Designing a nanobody against an Aquitalea lipoprotein

A surface rich in alanine and glutamine poses an awkward chemical problem. Alanine offers only a methyl group to pack against, while glutamine is flexible and needs hydrogen-bond partners when buried. The site considered here has both, spread over a helix and neighboring strands of an Aquitalea protein containing an ABC-type transport auxiliary lipoprotein component domain.

The target sequence is: MKMRNLARGMCLCAVLLTACTSVPSRFYQLQATSMPGQNQRPGAVLLVEQVTLPAGMDRPQLLLENAEGRPQLQEQDYWTASLSRLLTQAVAGNLAAQLGLSTIYAAPQLSLGRTDLSLQLDIREFRLRHGQGASLAAAWRLVQSASHKVLLQGYFNQQQAVTVPGNAALVAAQQQLLDALSRQIGTEMAAHPDYLHPAA

The starting nanobody is: QVQLQESGGGLVQAGGSLRLSCAASGSVSSNAIMTWYRQAPGKQREWVATMVSPRLIEYASSVEGRFTLSRDNAKNTVYLQMNSLKPEDTAVYYCNLQQIGSNYWGQGTQVTVSS

This is the structural model for those sequences.
């Protein structure tokens, strides 16, 4: 009787302890990975507009696809901010570093006055596939703010295979793809220095 | 083109420690993913640890708590500190570097843990 009551008490305490313990949340970030040079200079004022995402993609949790391609929301894995904000800031930071320009800003910028250029990104595909990898597809446009004229446009569509288990490797592969997208845009812009340094 | 060179393998008694190095040379991307694998004779290659970023490192459950991955950014080198080694850790350890469009492997370094 004494041992049976002790066993019941230990089982109850064990159940309460497991009910009080929760799986820790994991947080993931996408960010600018290029380091700005010390000699960044002003040029055209460029606003990277808030990146647009496919419907249902801009949520707090990571959205993965299982082996059958069906979306599965990751209840313990979160972005550190909205996905559109993370992508906007990462592209702006990478372009600033690549082009050596101190006048590239990420939306929103409430204190920013007139802009010379606007960069619009429309993400067409953003996939995290466990056991397969990441894919990123985006259409982008560089627009002259005063005239609304499209100066440059392009399309990016790449995949990065990932065989390492875990969500972190998939996010890192997306970071690699995001950096490649930024490099494509920056390379196209660098070929047109008159856009970056307009006449006064 | 990237080249990987592993070093630091050897013979050690069970309970001992070793530190492996993987030095990367060539055009290494700043966002490259560096991973350690191991392969025992007659076994499939086994994932050991991945450095996704300097602050995000993941380990296989068989080595978590015993192995520690770190990086020297200036040298493009990752280190695998292996403590409390067991005979089942005996394998050739391979370094892998993954960047966009490319996947590089080192030649491997032998780790042998005697009982």
């Amino acid at each position: 009787m004494k041992m049976r009551n002790l066993a019941r008490g230990m089982c109850l305490c064990a159940v309460l302890l497991t009910a009080c313990t929760s799986v820790p949340s994991r947080f993931y970030q996408l960010q600018a990975t290029s380091m700005p040079g010390q000699n960044q200079r002003p040029g055209a004022v460029l606003l990277v507009e808030q990146v647009t995402l496919p419907a249902g993609m801009d949520r707090p949790q990571l959205l993965l696809e299982n082996a059958e391609g069906r979306p599965q929301l990751q209840e313990q894995d979160y972005w550190t901010a909205s996905l559109s904000r993370l992508l906007t800031q990462a592209v702006a930071g990478n372009l600033a570093a690549q082009l050596g320009l101190s006048t590239i800003y990420a939306a929103p910028q409430l204190s920013l006055g007139r802009t010379d250029l606007s960069l619009q990104l429309d993400i067409r595909e953003f996939r995290l596939r466990h056991g397969q990898g990441a894919s990123l597809a985006a259409a982008w446009r560089l627009v002259q703010s005063a005239s609304h004229k499209v100066l440059l446009q392009g399309y990016f569509n790449q995949q990065q295979a990932v065989t390492v288990p875990g969500n972190a490797a998939l996010v890192a592969a997306q970071q690699q793809l995001l950096d490649a997208l930024s490099r494509q845009i920056g390379t196209e812009m660098a070929a047109h220095p008159d856009y970056l340094h307009p006449a006064a | 083109q990237v080249q990987l060179q592993e070093s630091g393998g050897g013979l050690v008694q069970a309970g001992g420690s070793l530190r492996l190095s993987c030095a990367a040379s060539g055009s290494v991307s700043s966002n490259a993913i560096m991973t350690w694998y191991r392969q025992a004779p007659g076994k499939q290659r086994e994932w050991v640890a991945t450095m996704v970023s300097p602050r995000l490192i993941e380990y296989a459950s068989s080595v978590e708590g015993r192995f520690t991955l770190s990086r020297d950014n200036a040298k493009n080198t990752v280190y695998l500190q292996m403590n409390s080694l067991k005979p089942e850790d005996t394998a050739v350890y391979y370094c892998n570097l993954q960047q966009i469009g490319s996947n590089y492997w080192g030649q491997g370094t032998q780790v042998t843990v005697s009982s």

All structures and binding changes here are computed, and none is confirmed by measurement. Numbering is sequential along each chain, with no antibody scheme, and mutations are always in the binder. Initially, the binder's three CDR loops meet the target helix, while its framework W47 rests on target V164 and P165.

The first candidate, I100L+G101L, is predicted to bind about as well as the starting design, which is retained. In CDR3, I100 lies against target Q160, Q176 and L177, whereas L100 only grazes Q176. Binder L101 gives up glycine's backbone hydrogen bond to target Q160 but packs against Q158, Q160 and L177, so gains and losses may cancel.

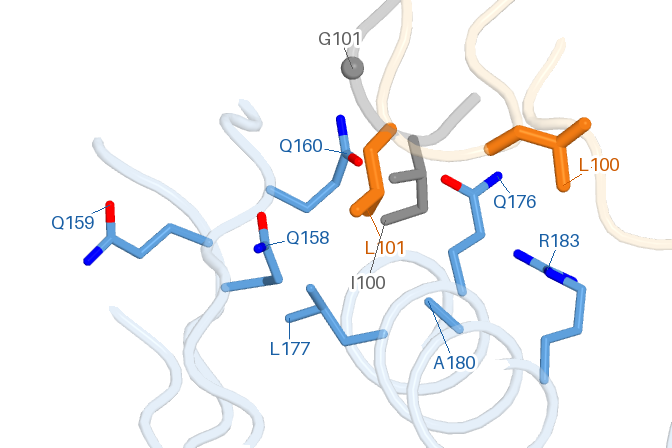
I100L+G101L near target Q158, Q160, Q176 and L177, with old side chains gray, new ones orange and target residues blue. Throughout, dashed lines are the polar contacts of just the one model drawn; a bond that most other predictions lack is treated as absent in the text.

For predicted binding, G101N is highly beneficial, and it gives the best design so far. Asparagine keeps the backbone hydrogen bond to target Q160, while binder E58 loses its packing on target A168. These contacts do not explain so large a gain.

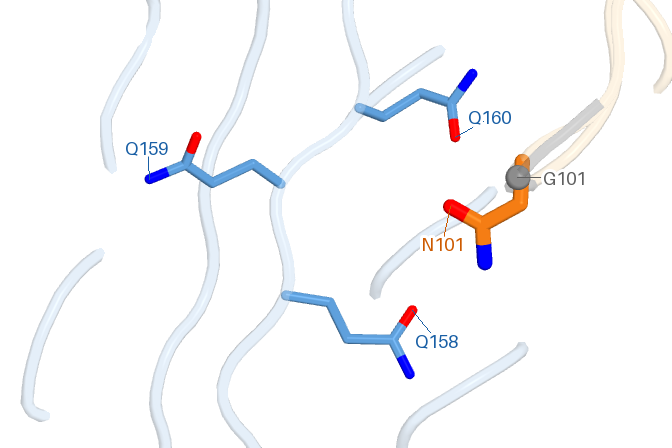
G101N beside target Q158, Q159 and Q160.

Once S30T+I100N is made, the modelled interaction is severely undermined. Binder S30, in CDR1, only brushes target T33, and I100 packs against target L177. The variant cannot be placed reliably. A polar amide may be a poor partner for that leucine, although neither mutation is tested alone.

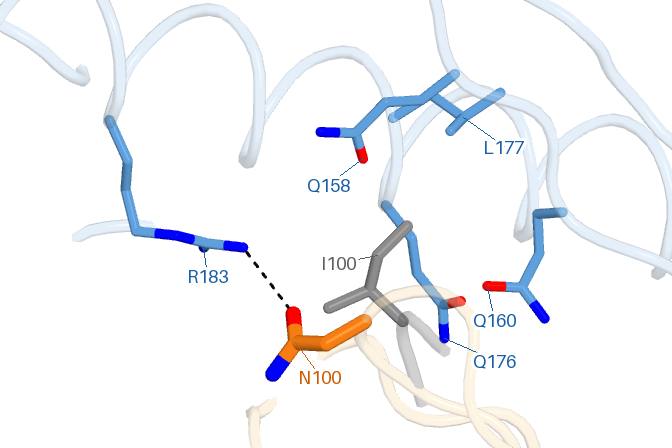
I100N among target Q160, Q176 and L177.

The N31S variant is expected to associate far less readily than the best design so far. In CDR1, N31 packs on target Q176, forms a backbone hydrogen bond with it and also hydrogen-bonds to D179. Serine's shorter reach may cost contacts that this design needs, but there is no dependable model to check.

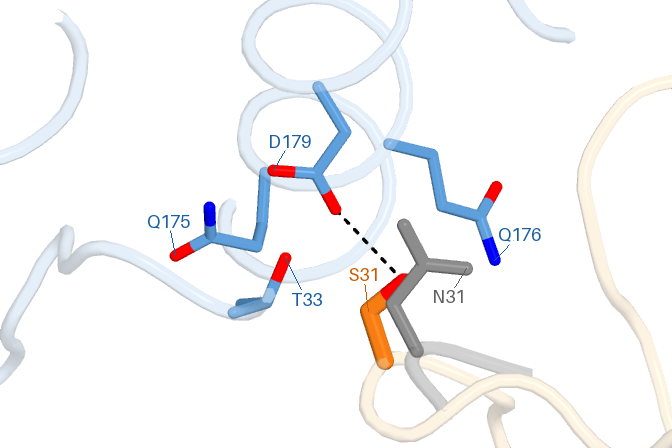
N31S near target Q175, Q176 and D179.

The prediction for E58D+I100L is stronger binding, and both mutations are carried forward. In CDR2, E58 merely skims target P165, G166 and A168, whereas the shorter D58 forms a salt bridge with target R26. Binder L100 covers target Q160 and Q176 as well as the L177 that isoleucine touches, and binder I33 and V52 both pick up target A169. Charge pairing and broader packing could each contribute.

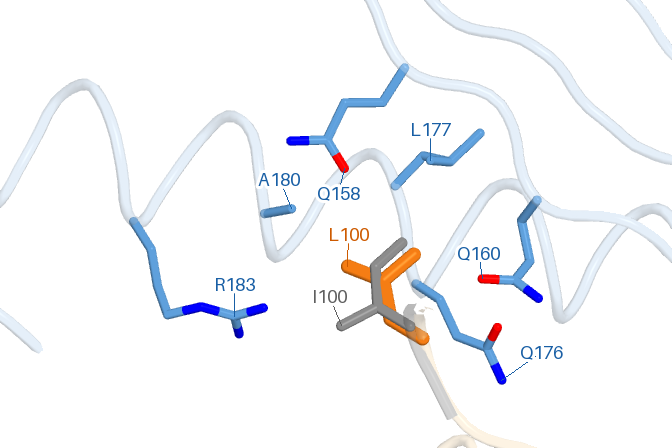
I100L among target Q160, Q176 and L177.

The S30H+D58Y variant should, by computation, bind much less tightly than the best design so far. Binder H30 replaces a glancing contact with nothing stable. Y58 trades the salt bridge for packing on target Y28 and A168 and a hydrogen bond to the Q29 backbone. The nanobody shifts, gaining some packing elsewhere but breaking the bond from its N31 to target D179. The new contacts apparently cannot repay the lost polar ones.

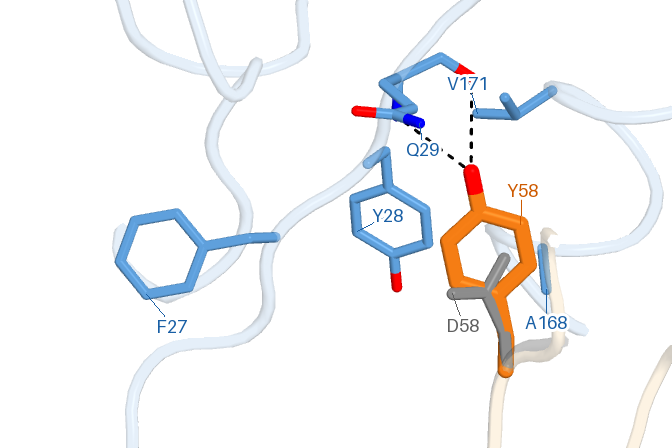
D58Y near target Y28, Q29 and A168, with the old binder laid onto the new pose.

Against the best design so far, D58S+L100T is predicted to be far weaker, and no trustworthy complex emerges. Serine lacks the charge to pair with target R26, and threonine offers less nonpolar surface to target Q160, Q176 and L177. Either loss could be responsible.

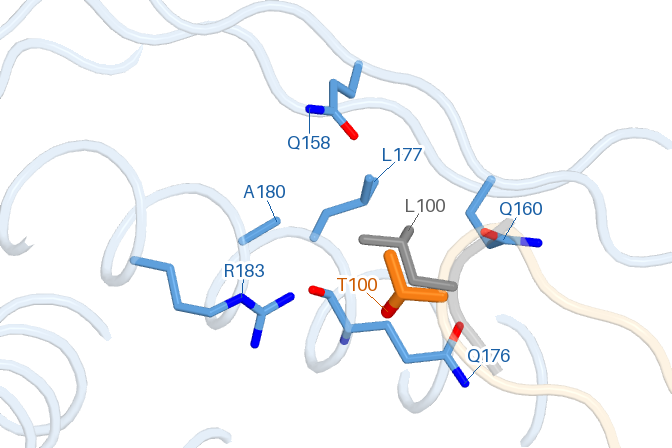
L100T near target Q160, Q176 and L177, with the variant laid onto the earlier design's pose.

For computed binding, V52I is very harmful. In CDR2, V52 sits against target A168, A169 and A172, whose small side chains let it approach the helix closely. One more carbon may be too much for that space, though the variant yields no reliable structure to show it.

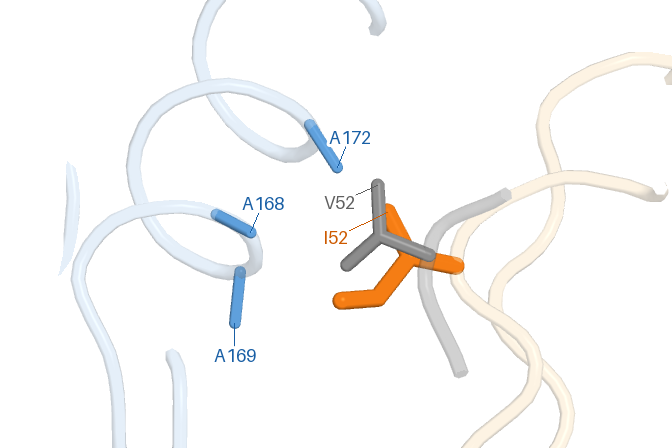
V52I facing target A168, A169 and A172.

With N31D+L56Y in place, the predicted interaction is weakened. Binder D31 keeps its contacts with target Q176, but the hydrogen bond to D179 gives way to two neighboring negative charges. In CDR2, L56 touches target Y28 and A168, while Y56 lies on F27 and Y28 and hydrogen-bonds to the Q29 backbone. Repulsion is a plausible cause, but the tyrosine's effect cannot be separated from it.

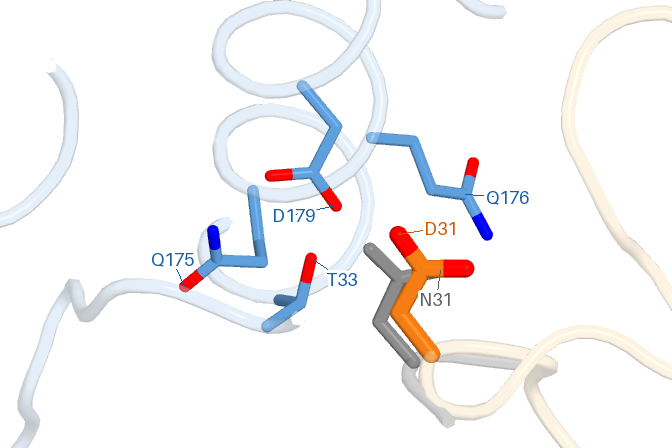
N31D near target Q175, Q176 and D179.

The S30K+L100A candidate is modelled as associating far less readily than the best design so far, with no convincing bound arrangement. Binder S30 has little contact to lose, whereas alanine probably cannot span target Q160, Q176 and L177 as leucine does. That points toward position 100 without clearing the lysine.

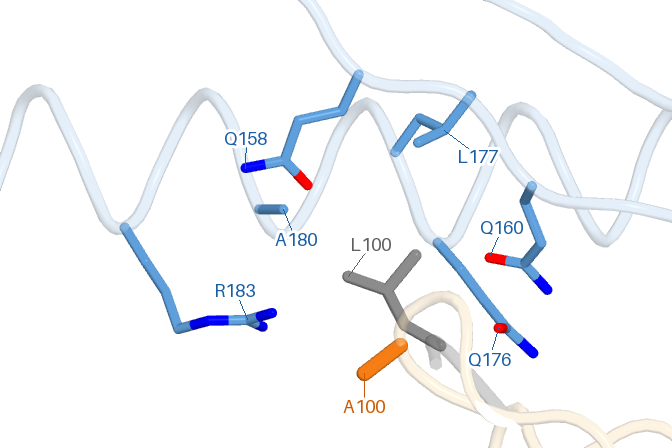
L100A among target Q160, Q176 and L177.

The expectation for V52L+L56F is much weaker binding. Binder L52 meets the same target alanines as valine, but F56 loses leucine's hold on target Y28 and A168. Binder I33 also leaves target A169, while binder T50 gains target V164. The added bulk may disturb how CDR2 seats.

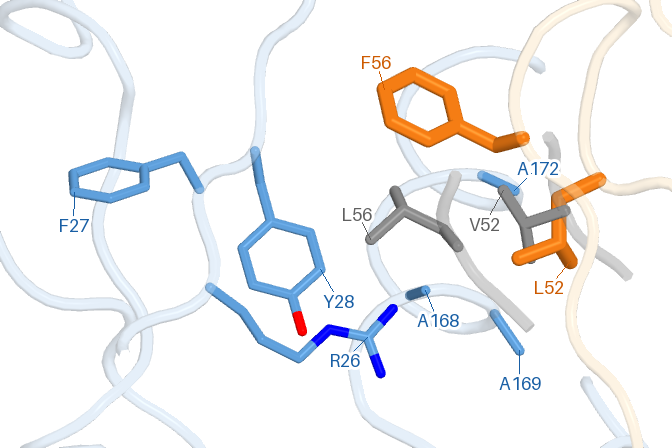
V52L+L56F near target Y28, A168, A169 and A172.

The N31S+I57Q variant is predicted to bind far more tightly, and it becomes the best design so far. Binder S31 retains packing on target Q175 and the backbone hydrogen bond to Q176, but gives up packing on Q176 and the bond to D179. Where binder I57 scarcely reaches target R26, Q57 makes a backbone hydrogen bond to it. Binder V52 and L56 lose target A169 and A168, respectively. Since N31S alone fares badly in an earlier design, firmer anchoring at target R26 may be what makes serine acceptable, though I57Q is never tested alone.

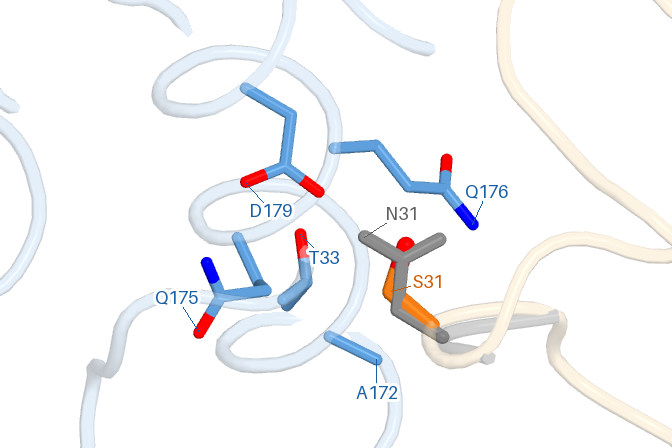
N31S near target A172, Q175, Q176 and D179.

Compared with the best design so far, S31N+V52I gives far weaker computed binding. Binder N31 regains the hydrogen bond to target D179, but I52 keeps only target A168, losing A172. Binder I33, L56 and Q57 also lose their contacts with target A169, Y28 and R26, respectively. The earlier result for V52I makes isoleucine the likelier cause.

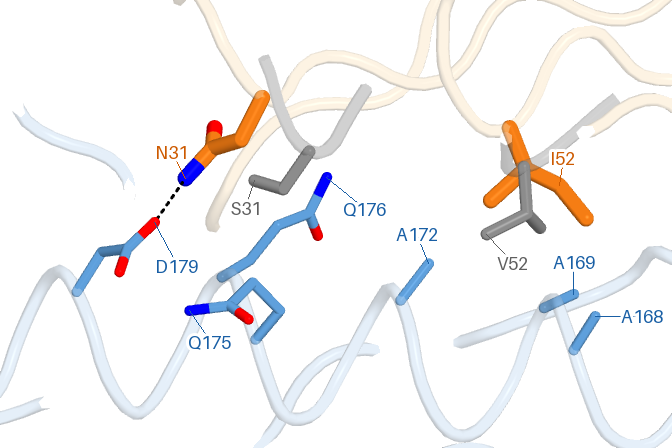
S31N+V52I along target A168, A172, Q176 and D179.

For predicted affinity, V52M is strongly detrimental. Methionine adds target A169 to valine's A168 and A172, and contacts appear elsewhere, including a hydrogen bond from binder S31 to target D179. Yet binder Q57 loses its bond to target R26, and binder S31 and I33 come off target Q175 and A169. As with isoleucine and leucine, a larger residue here seems to unsettle its neighbors.

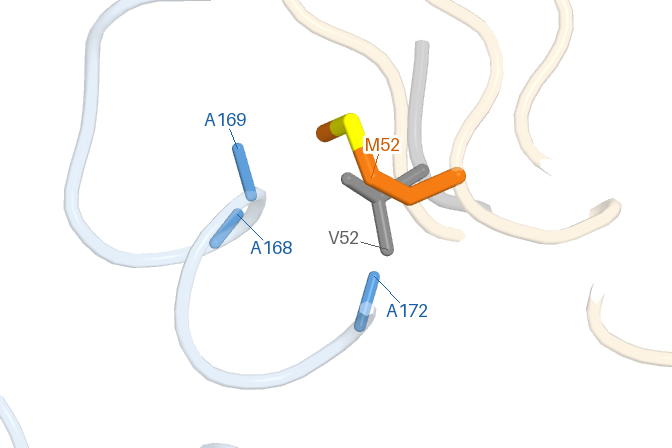
V52M facing target A168, A169 and A172.

Once S31G+I33L is introduced, the modelled interaction is badly undermined, and the binder's placement is uncertain. Glycine removes the side chain beside target Q175 and may loosen CDR1, while leucine changes the shape presented to target A169 and A172. Either could matter.

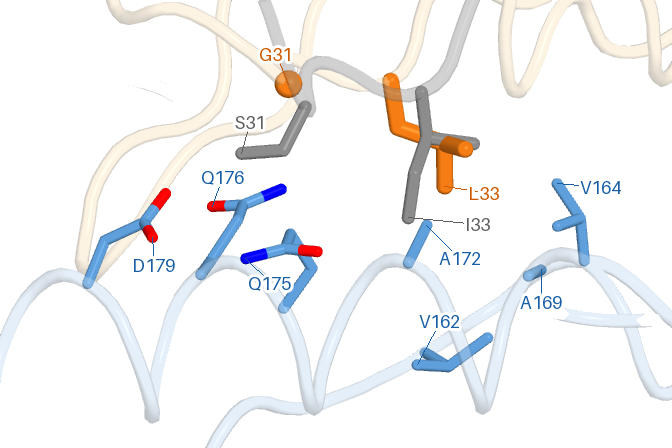
S31G+I33L near target A169, A172, Q175 and Q176.

The best design overall carries N31S+I57Q+E58D+I100L+G101N. It is predicted to bind far better than the start, with a confidently modelled interface.

Its sequence is: QVQLQESGGGLVQAGGSLRLSCAASGSVSSSAIMTWYRQAPGKQREWVATMVSPRLQDYASSVEGRFTLSRDNAKNTVYLQMNSLKPEDTAVYYCNLQQLNSNYWGQGTQVTVSS

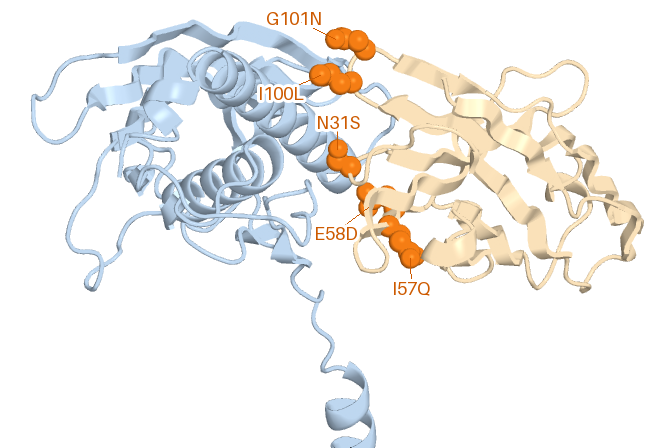
The whole final complex, with the target pale blue, the binder pale orange and side chains that differ from the start as orange spheres.

The predictions favor a closely fitted nonpolar center with polar anchors around it. Binder I33 and V52 cover the target's helical alanines, binder W47 covers target V164 and P165, and binder L56 meets target Y28. Position 52 does best as valine, since every design with a larger residue there falls far behind. Target R26 is well served by an aspartate at binder position 58 and a backbone hydrogen bond from Q57.

In CDR3, the predictions favor a sizable aliphatic residue at 100, against target Q160 and Q176, and asparagine at 101, the one gain traced to a single mutation. Binder Q98 adds hydrogen bonds to target A161 and Q176. Binder position 31 suits a small, neutral, polar residue, with serine succeeding only in the design that also has Q57, D58 and L100. The changes to avoid, mostly inferred from paired mutations, are a negative charge beside target D179, loss of the charge facing target R26, aromatic residues at binder position 56, and small or polar residues at 100.